Side-chain substitutions in a nanobody against a bacterial DUF370 protein

The starting design was a 120-residue nanobody, modelled with its three CDR loops and part of its framework resting against a bacterial DUF370 domain-containing protein. All structures and outcomes described here were predictions from computation, and none was checked by experiment.

Target sequence: MYLHLGQGVVVPYRDVLALFDLDNTSASHLTRRFLERAEQAGQVVNVAEDLPKSFVLCRPAGGEATVYLSQLSTATLLRRAESNSFE

Starting nanobody: QVKLQQSGGGLVQPGGSLRLSCAASESIFSIEIMGWYRQAPGNQRELVATIMSGGNTNYADSVKGRFTISRDNAKNTVYLQMNNLEPGDTAVYYCNLFYLDDDGKMHVYWGQGTQVTVSS

This is the structural model for those sequences.
Amino acid sequence: MYLHLGQGVVVPYRDVLALFDLDNTSASHLTRRFLERAEQAGQVVNVAEDLPKSFVLCRPAGGEATVYLSQLSTATLLRRAESNSFE
Amino acid sequence: QVKLQQSGGGLVQPGGSLRLSCAASESIFSIEIMGWYRQAPGNQRELVATIMSGGNTNYADSVKGRFTISRDNAKNTVYLQMNNLEPGDTAVYYCNLFYLDDDGKMHVYWGQGTQVTVSS
Repeated sequence: MYLHLGQGVVVPYRDVLALFDLDNTSASHLTRRFLERAEQAGQVVNVAEDLPKSFVLCRPAGGEATVYLSQLSTATLLRRAESNSFE
Repeated sequence: QVKLQQSGGGLVQPGGSLRLSCAASESIFSIEIMGWYRQAPGNQRELVATIMSGGNTNYADSVKGRFTISRDNAKNTVYLQMNNLEPGDTAVYYCNLFYLDDDGKMHVYWGQGTQVTVSS
């Protein structure tokens, strides 16, 4: 199963450690601080230029963790994941 | 080195409840994300629930309304309250935690796993 993050960016579901919706009323100071620190460390990938609706934390086996900023909600990301979870 | 100690699993009848706990063995300065995963034999690991340090949560569709994740930041402990358990919830449940250190390095630690068995 794969998450399609938009703009042709795809990550394997097995590499996903977490995904969270972003919105102005639910985003805490701690969440914004985390994202700021990850960006300063060079570990954020903006999937699109638009204001992001979610972030997805990925870490491939043997690799570095990456935070993807997606314009899609977590509900949309999961709904668009390949329905066949044979992987 | 950080160690995660899990507890609270076991055997339960369908419709029953369990509460899983996962505690860090030493104080971690700033834990960003904690979560619960499960894996049944022959299946891919499934994300169950995750929670940010600020309280924002995410749940797999299969557990929404039945499971509740929570965390106690003072104890570096994450909980999973599991209600209305079904045979399909039978799995080994793993917790993890994730943090970003002062050098910008990301750390991920996993618990040892806790068996949950739901059978009639």

Residues are numbered sequentially along each chain, not by an antibody scheme. The binder's I33 in CDR1, T50 and M52 in CDR2, and F98 in CDR3 covered a hydrophobic surface formed by the target's strand residues A18, F20, F55 and L57 and by F34 on a helix. On that helix, target R37 made a salt bridge with binder E32 and hydrogen bonds with the CDR3 backbone. Framework residues Y37 and W110 lay against target L17.

Each trial altered the template, meaning the best design up to that point, and was compared with it. Substituted positions always belong to the binder.

Trial 1 changed G to L at position 54 and N to H at position 56, both in CDR2. Against the template, this was predicted to make a far poorer binder. L54 leaned on target L30, which glycine had only grazed. H56 kept the contact with target F20 and the hydrogen bond to the D21 backbone, and added T25. These contacts did not explain the loss, though replacing a flexible glycine may have strained the loop.

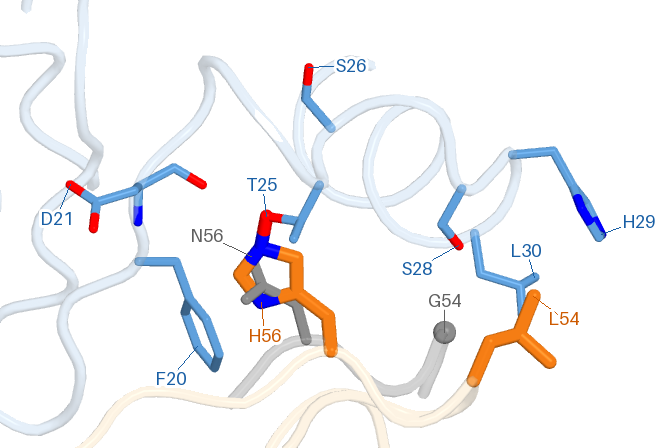
G to L at position 54 and N to H at position 56 near target F20, D21, T25 and L30, with old side chains gray, new ones orange and target residues blue. In every panel, a dashed line is a polar contact in that particular model; a bond that most other predictions lack is treated as absent in the text.

Trial 2 combined N to L at position 56 with F to W at position 98. The call was that predicted binding went down. L56 still touched target F20, but its hydrocarbon side chain came without the bond to the D21 backbone. The larger W98 kept target L57 and reached L17 and R59 while leaving F34. Either change could have been responsible.

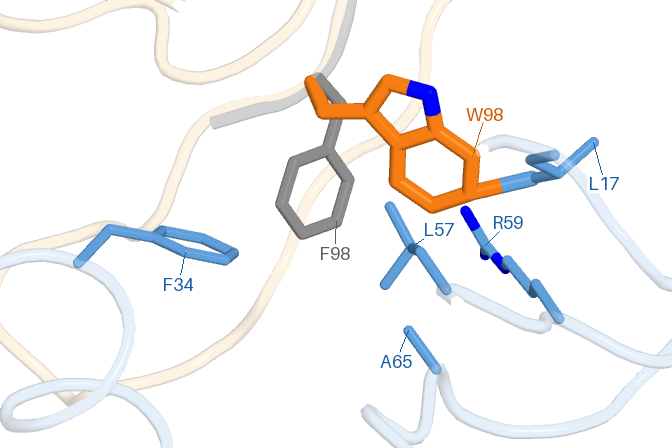
F to W at position 98, with target L17, F34, L57 and R59.

Trial 3 made T to V at position 57 and L to K at position 100. The thing to know is that the pair greatly weakened the predicted interaction, leaving no reliable placement of the binder. T57 had hardly reached target F20, whereas L100 had rested against target R37. A positive lysine beside that arginine was a plausible cause, although it was not tested alone.

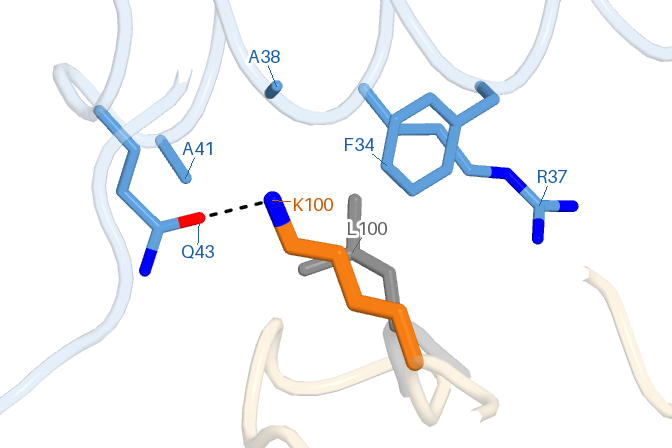
L to K at position 100, with target F34, R37, A38 and Q43.

Trial 4 made I to L at position 51 and L to G at position 100. The modelled interface afterwards was plausibly less stable. Position 51 only brushed target F20 with either residue. G100 lost both the side-chain contact and the backbone hydrogen bond with target R37, suggesting that leucine had helped hold this part of CDR3 in place.

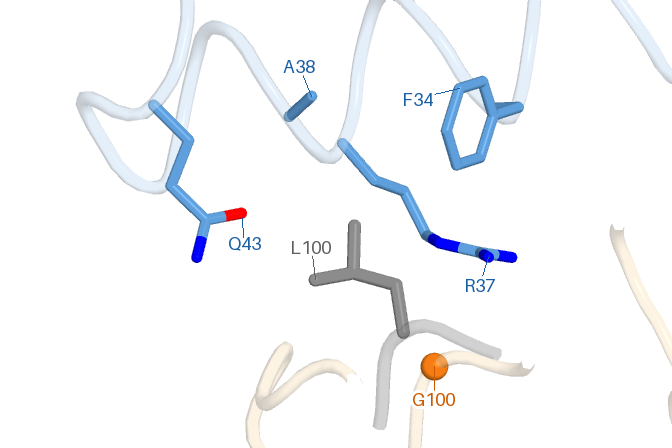
L to G at position 100, with target F34, R37 and A38.

Trial 5 paired E to D at position 32 with D to Y at position 102. The result was predicted to be a poorer binder than the template. The shorter D32 lost target F34 and the salt bridge to R37, and binder I31 met those residues instead. Y102 found no lasting contact and removed a negative charge near R37. The blame could not be divided between the two.

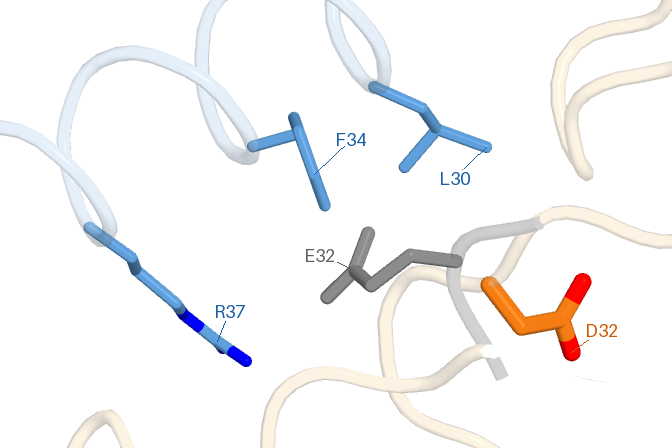
E to D at position 32, with target L30, F34 and R37.

Trial 6 tried I to V at position 51 and D to N at position 102. Here the call for predicted binding was roughly flat. Before and after, position 51 just skimmed target F20 and position 102 skimmed R37. Both seemed peripheral enough to accept a conservative substitution.

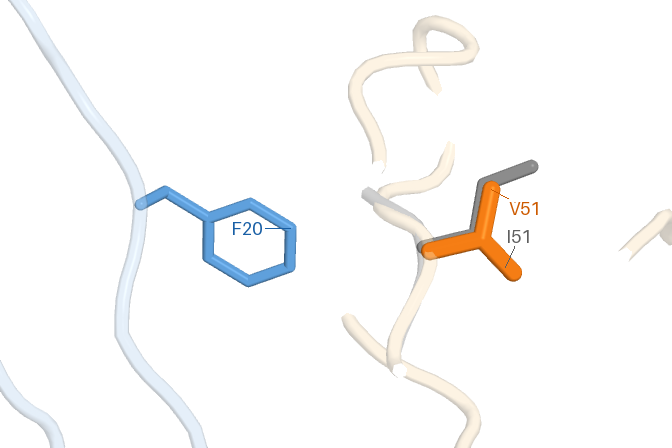
I to V at position 51, with target F20.

Trial 7 changed only I to R at position 33. It severely weakened the predicted interaction, and no dependable bound arrangement emerged. I33 had nestled against target A18, F20 and F55. Arginine probably failed there because it brought a long, charged side chain into a hydrophobic patch with nothing to compensate for burying the charge.

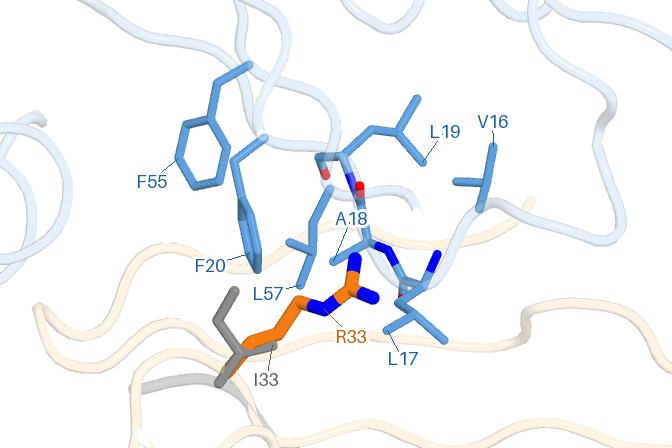
I to R at position 33, laid onto the earlier design's pose, with target A18, F20 and F55.

Trial 8 lengthened a CDR2 amide, N to Q at position 58. The modelled interface was plausibly about as stable as before. Glutamine gave up target L19 but kept F20 and the hydrogen bond to T74, so either amide appeared adequate. The template stayed as it was.

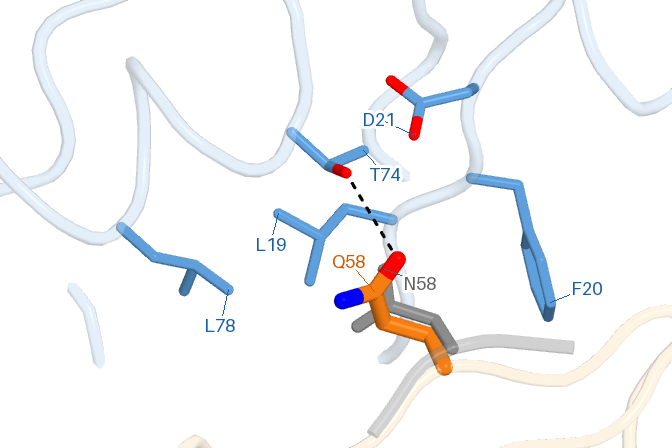
N to Q at position 58, with target L19, F20 and T74.

Trial 9 made M to T at position 106 in CDR3. Against the template, this was predicted to give a better binder. Methionine had lain against target Q43 and A65 without hydrogen bonding. Threonine kept A65 and formed hydrogen bonds with R59 and E64, while binder M52 gained target F34. A polar side chain seemed to suit these largely polar target loops, and T106 was carried forward.

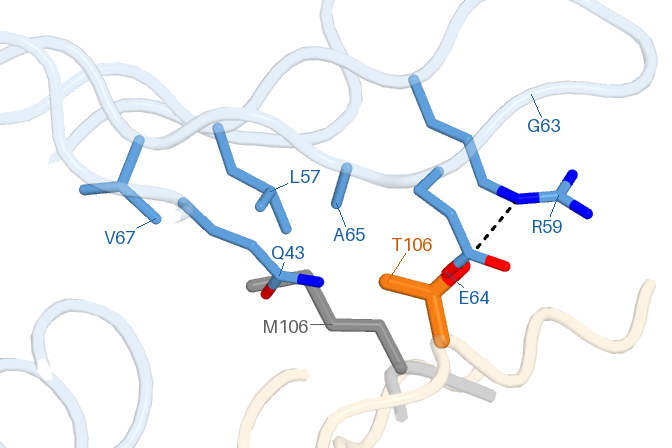
M to T at position 106, with target Q43, R59, E64 and A65.

Trial 10 made V to H at position 108, further along CDR3. The call was a drop in predicted binding. Valine had touched target R59, and histidine kept that contact, hydrogen bonded to R59 and reached L17. The contacts did not account for the decline, a reminder that an added hydrogen bond need not improve an interface.

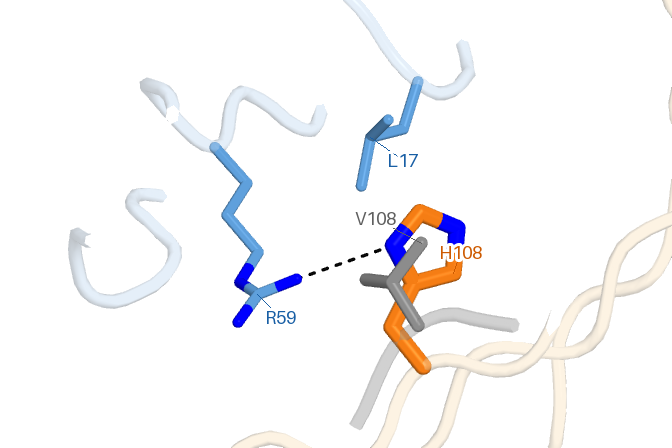
V to H at position 108, with target L17 and R59.

Trial 11 combined E to D at position 32 with N to D at position 56. Together they strengthened the predicted interaction. In this template N56 only grazed target F20 and T31, whereas D56 met A27 and hydrogen bonded to T31 and the S28 backbone. A carboxylate is a good acceptor for hydroxyl and backbone NH groups, which may explain the gain. Unlike in trial 5, D32 kept target F34 and the R37 salt bridge, although binder D101 lost its backbone bond to R37. Neither substitution was isolated, and both entered the template.

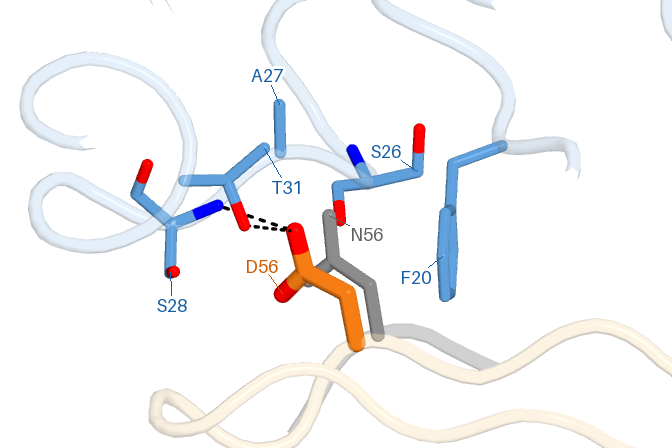
N to D at position 56, with target F20, A27, S28 and T31.

Trial 12 made M to R at position 52. The predicted interface was far less stable, to the point that the binder could not be placed with confidence. M52 had sat among target F20, T31, F34 and F55. As at position 33, this mostly aromatic surface probably needed a nonpolar partner and could not accommodate the charge.

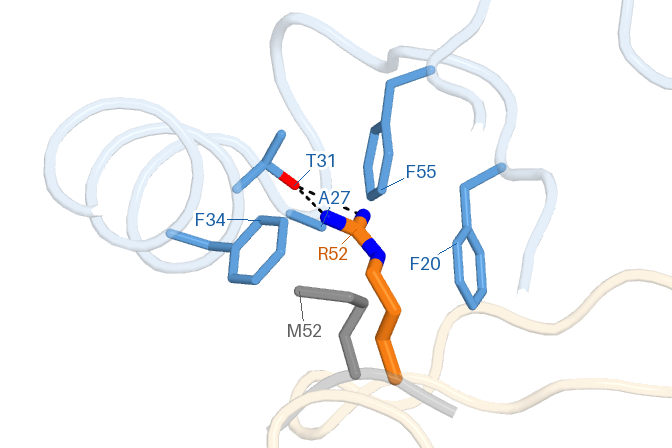
M to R at position 52, with target F20, T31, F34 and F55.

Trial 13 exchanged two CDR3 residues, F to L at position 98 and L to F at position 100. This was predicted to leave a much poorer binder. L98 kept target L57 and found L17, but lost F34 and A65. F100 retained the backbone bond to R37, while its side chain moved from R37 and A38 to F34, Q43 and L57. Binder T106 also lost a hydrogen bond to target E64. Shape evidently mattered even though the overall hydrophobicity was preserved.

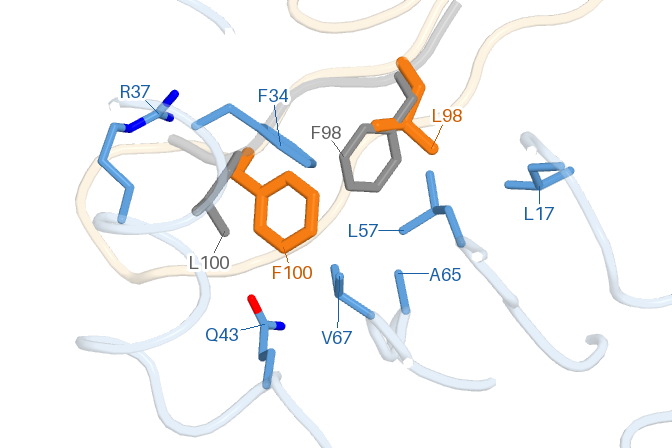
F to L at position 98 and L to F at position 100, with target L17, F34, R37, Q43 and L57.

Trial 14 made I to V at position 31 and T to Q at position 106. The call was that predicted binding went up. Position 31 had no persistent target contact with either residue. T106 had hydrogen bonded to target E64 and touched A65, while the longer Q106 lay along Q43, E64 and A65, bonding to Q43 and the A65 backbone. Elsewhere, binder D56 gained target F20 as I33 lost it. Glutamine's reach was the likelier explanation, though unproven, and both substitutions were carried forward.

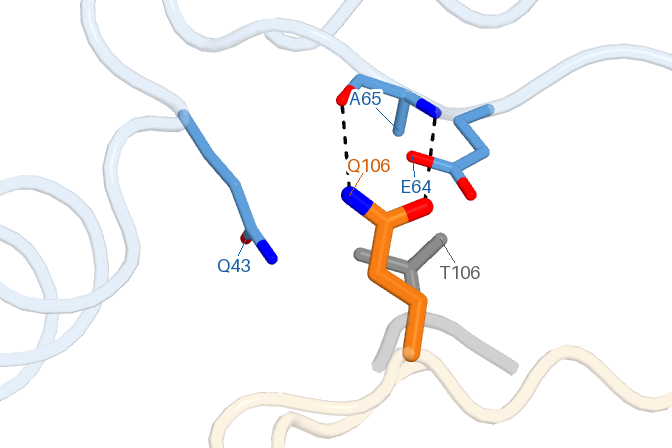
T to Q at position 106, with target Q43, E64 and A65.

Trial 15 changed D to Y at position 32 alone. This weakened the predicted interaction. Tyrosine lost the salt bridge to target R37 and the contact with F34, and binder D56 loosened its hold on target S28. New contacts from binder V31 to target R33 and F34 did not make up for this, suggesting that the acidic side chain was useful.

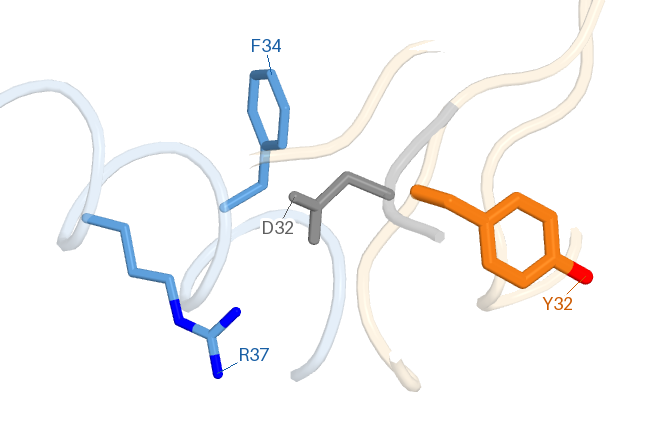
D to Y at position 32, with target F34 and R37.

Trial 16 made D to S at position 32 and G to N at position 54. The modelled interface was plausibly much less stable. S32 lost target F34 and R37, although binder D102 took up a salt bridge with R37. N54 touched target L30 and hydrogen bonded to S28 and T31, while binder D56 lost A27 and its bonds to S28. The new asparagine may have competed with D56 for the same loop.

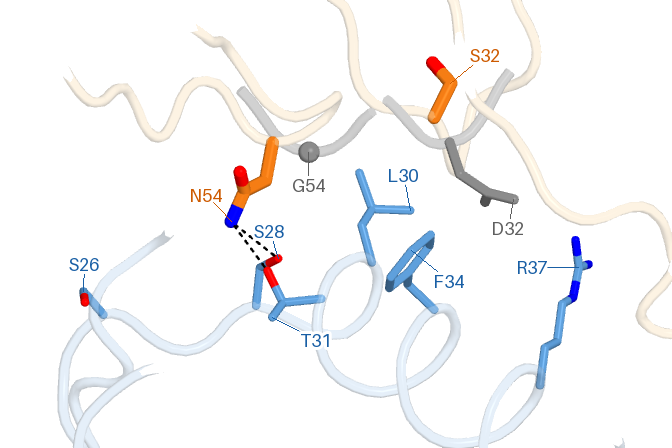
D to S at position 32 and G to N at position 54, with target S28, L30, T31, F34 and R37.

Trial 17 combined F to L at position 98 with V to F at position 108. The predicted result was a far poorer binder than the template. L98 kept target F34 and L57 but lost A65, and F108 added L17 and A65 to valine's contact with R59. Across the interface, binder D56 let go of target S28. A ring at position 108 may have shifted the whole binder, but the smaller residue at 98 could also have been responsible.

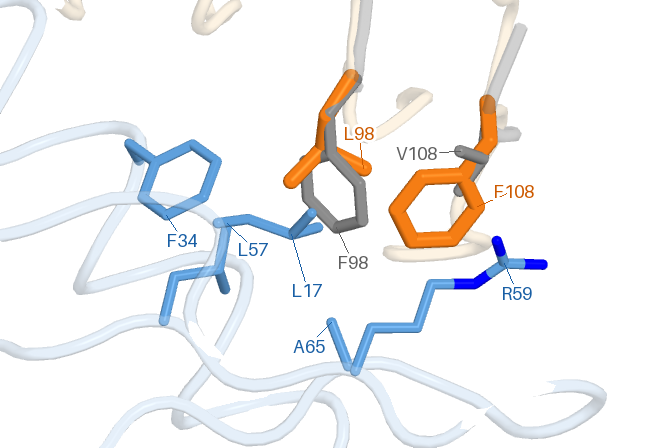
F to L at position 98 and V to F at position 108, with target L17, F34, L57, R59 and A65.

Trial 18 made T to G at position 50 and G to T at position 54. The call was a sharp fall in predicted binding. T50 had covered target A18 and F20, but glycine scarcely reached F20 and probably left a gap. T54 met target L30 and T31, while binder D56 lost F20, A27 and its bond to the S28 backbone. Again, new contacts at position 54 came with a poorer design.

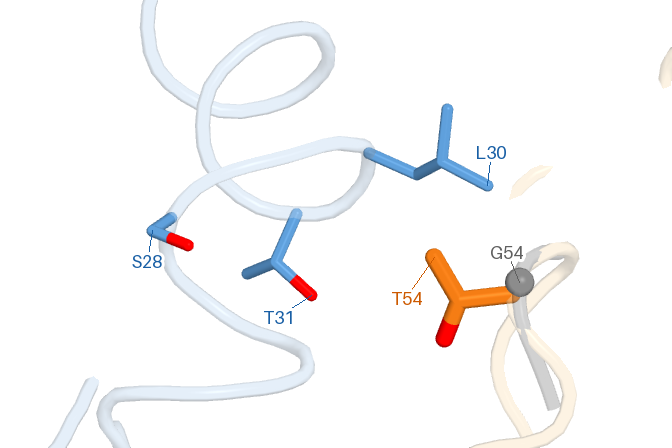
G to T at position 54, with target S28, L30 and T31.

Trial 19 made D to P at position 32 and Q to A at position 106. The thing to know is that they greatly weakened the predicted interaction. Proline still touched target F34 but could not form the R37 salt bridge. Alanine lost the hydrogen bonds to target Q43 and the A65 backbone, only brushing R59 and A65. Binder D56 also lost some hold on target S28. Polar anchors thus disappeared together, and their separate costs were unknown.

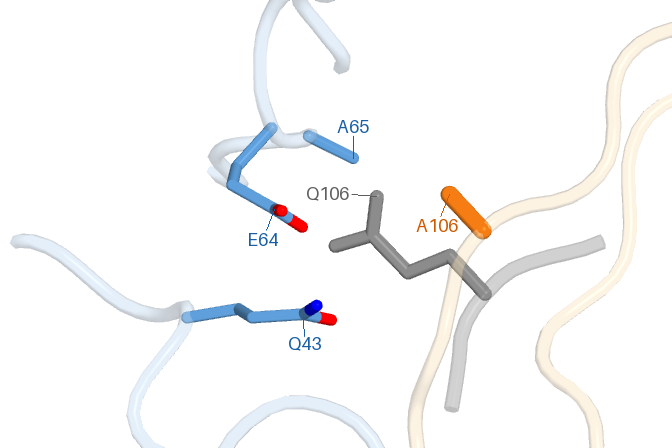
Q to A at position 106, with target Q43, E64 and A65.

The best design overall came from trial 14. It carried I to V at position 31, E to D at position 32, N to D at position 56 and M to Q at position 106. It was predicted to bind far better than the starting design, with a confidently modelled interface.

Final nanobody: QVKLQQSGGGLVQPGGSLRLSCAASESIFSVDIMGWYRQAPGNQRELVATIMSGGDTNYADSVKGRFTISRDNAKNTVYLQMNNLEPGDTAVYYCNLFYLDDDGKQHVYWGQGTQVTVSS

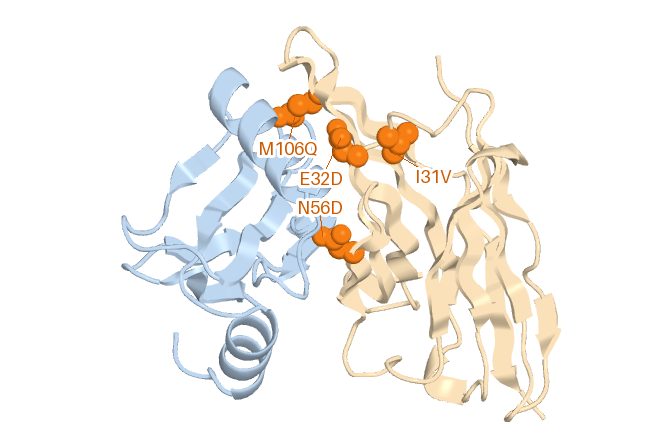
The whole final complex, with the target pale blue, the binder pale orange and the side chains that differ from the start as orange spheres.

For this target, the predictions favored a closely fitted, uncharged center. Binder I33, T50, M52 and F98 covered target A18, F20, F34, F55 and L57, with L100 against the helix bearing R37 and framework Y37 and W110 against L17. Arginine at 33 or 52 was enough to undo the modelled complex. Designs that resized 50, 98 or 100 also fared worse, though always alongside another substitution.

Around that center, the predictions favored polar side chains matched to specific partners: an acid at 32 for target R37, an aspartate at 56 for S28 and T31, and a hydrogen-bonding residue at 106 for the loops bearing Q43, E64 and A65. Threonine served at 106, and glutamine appeared in the best design. Conservative substitutions at 51, 58 and 102 made little difference. The predictions argued against rings at 108 and, less directly, against replacing glycine at 54. Both added contacts in designs that fared worse, so a new contact was best judged together with what the rest of the interface gave up.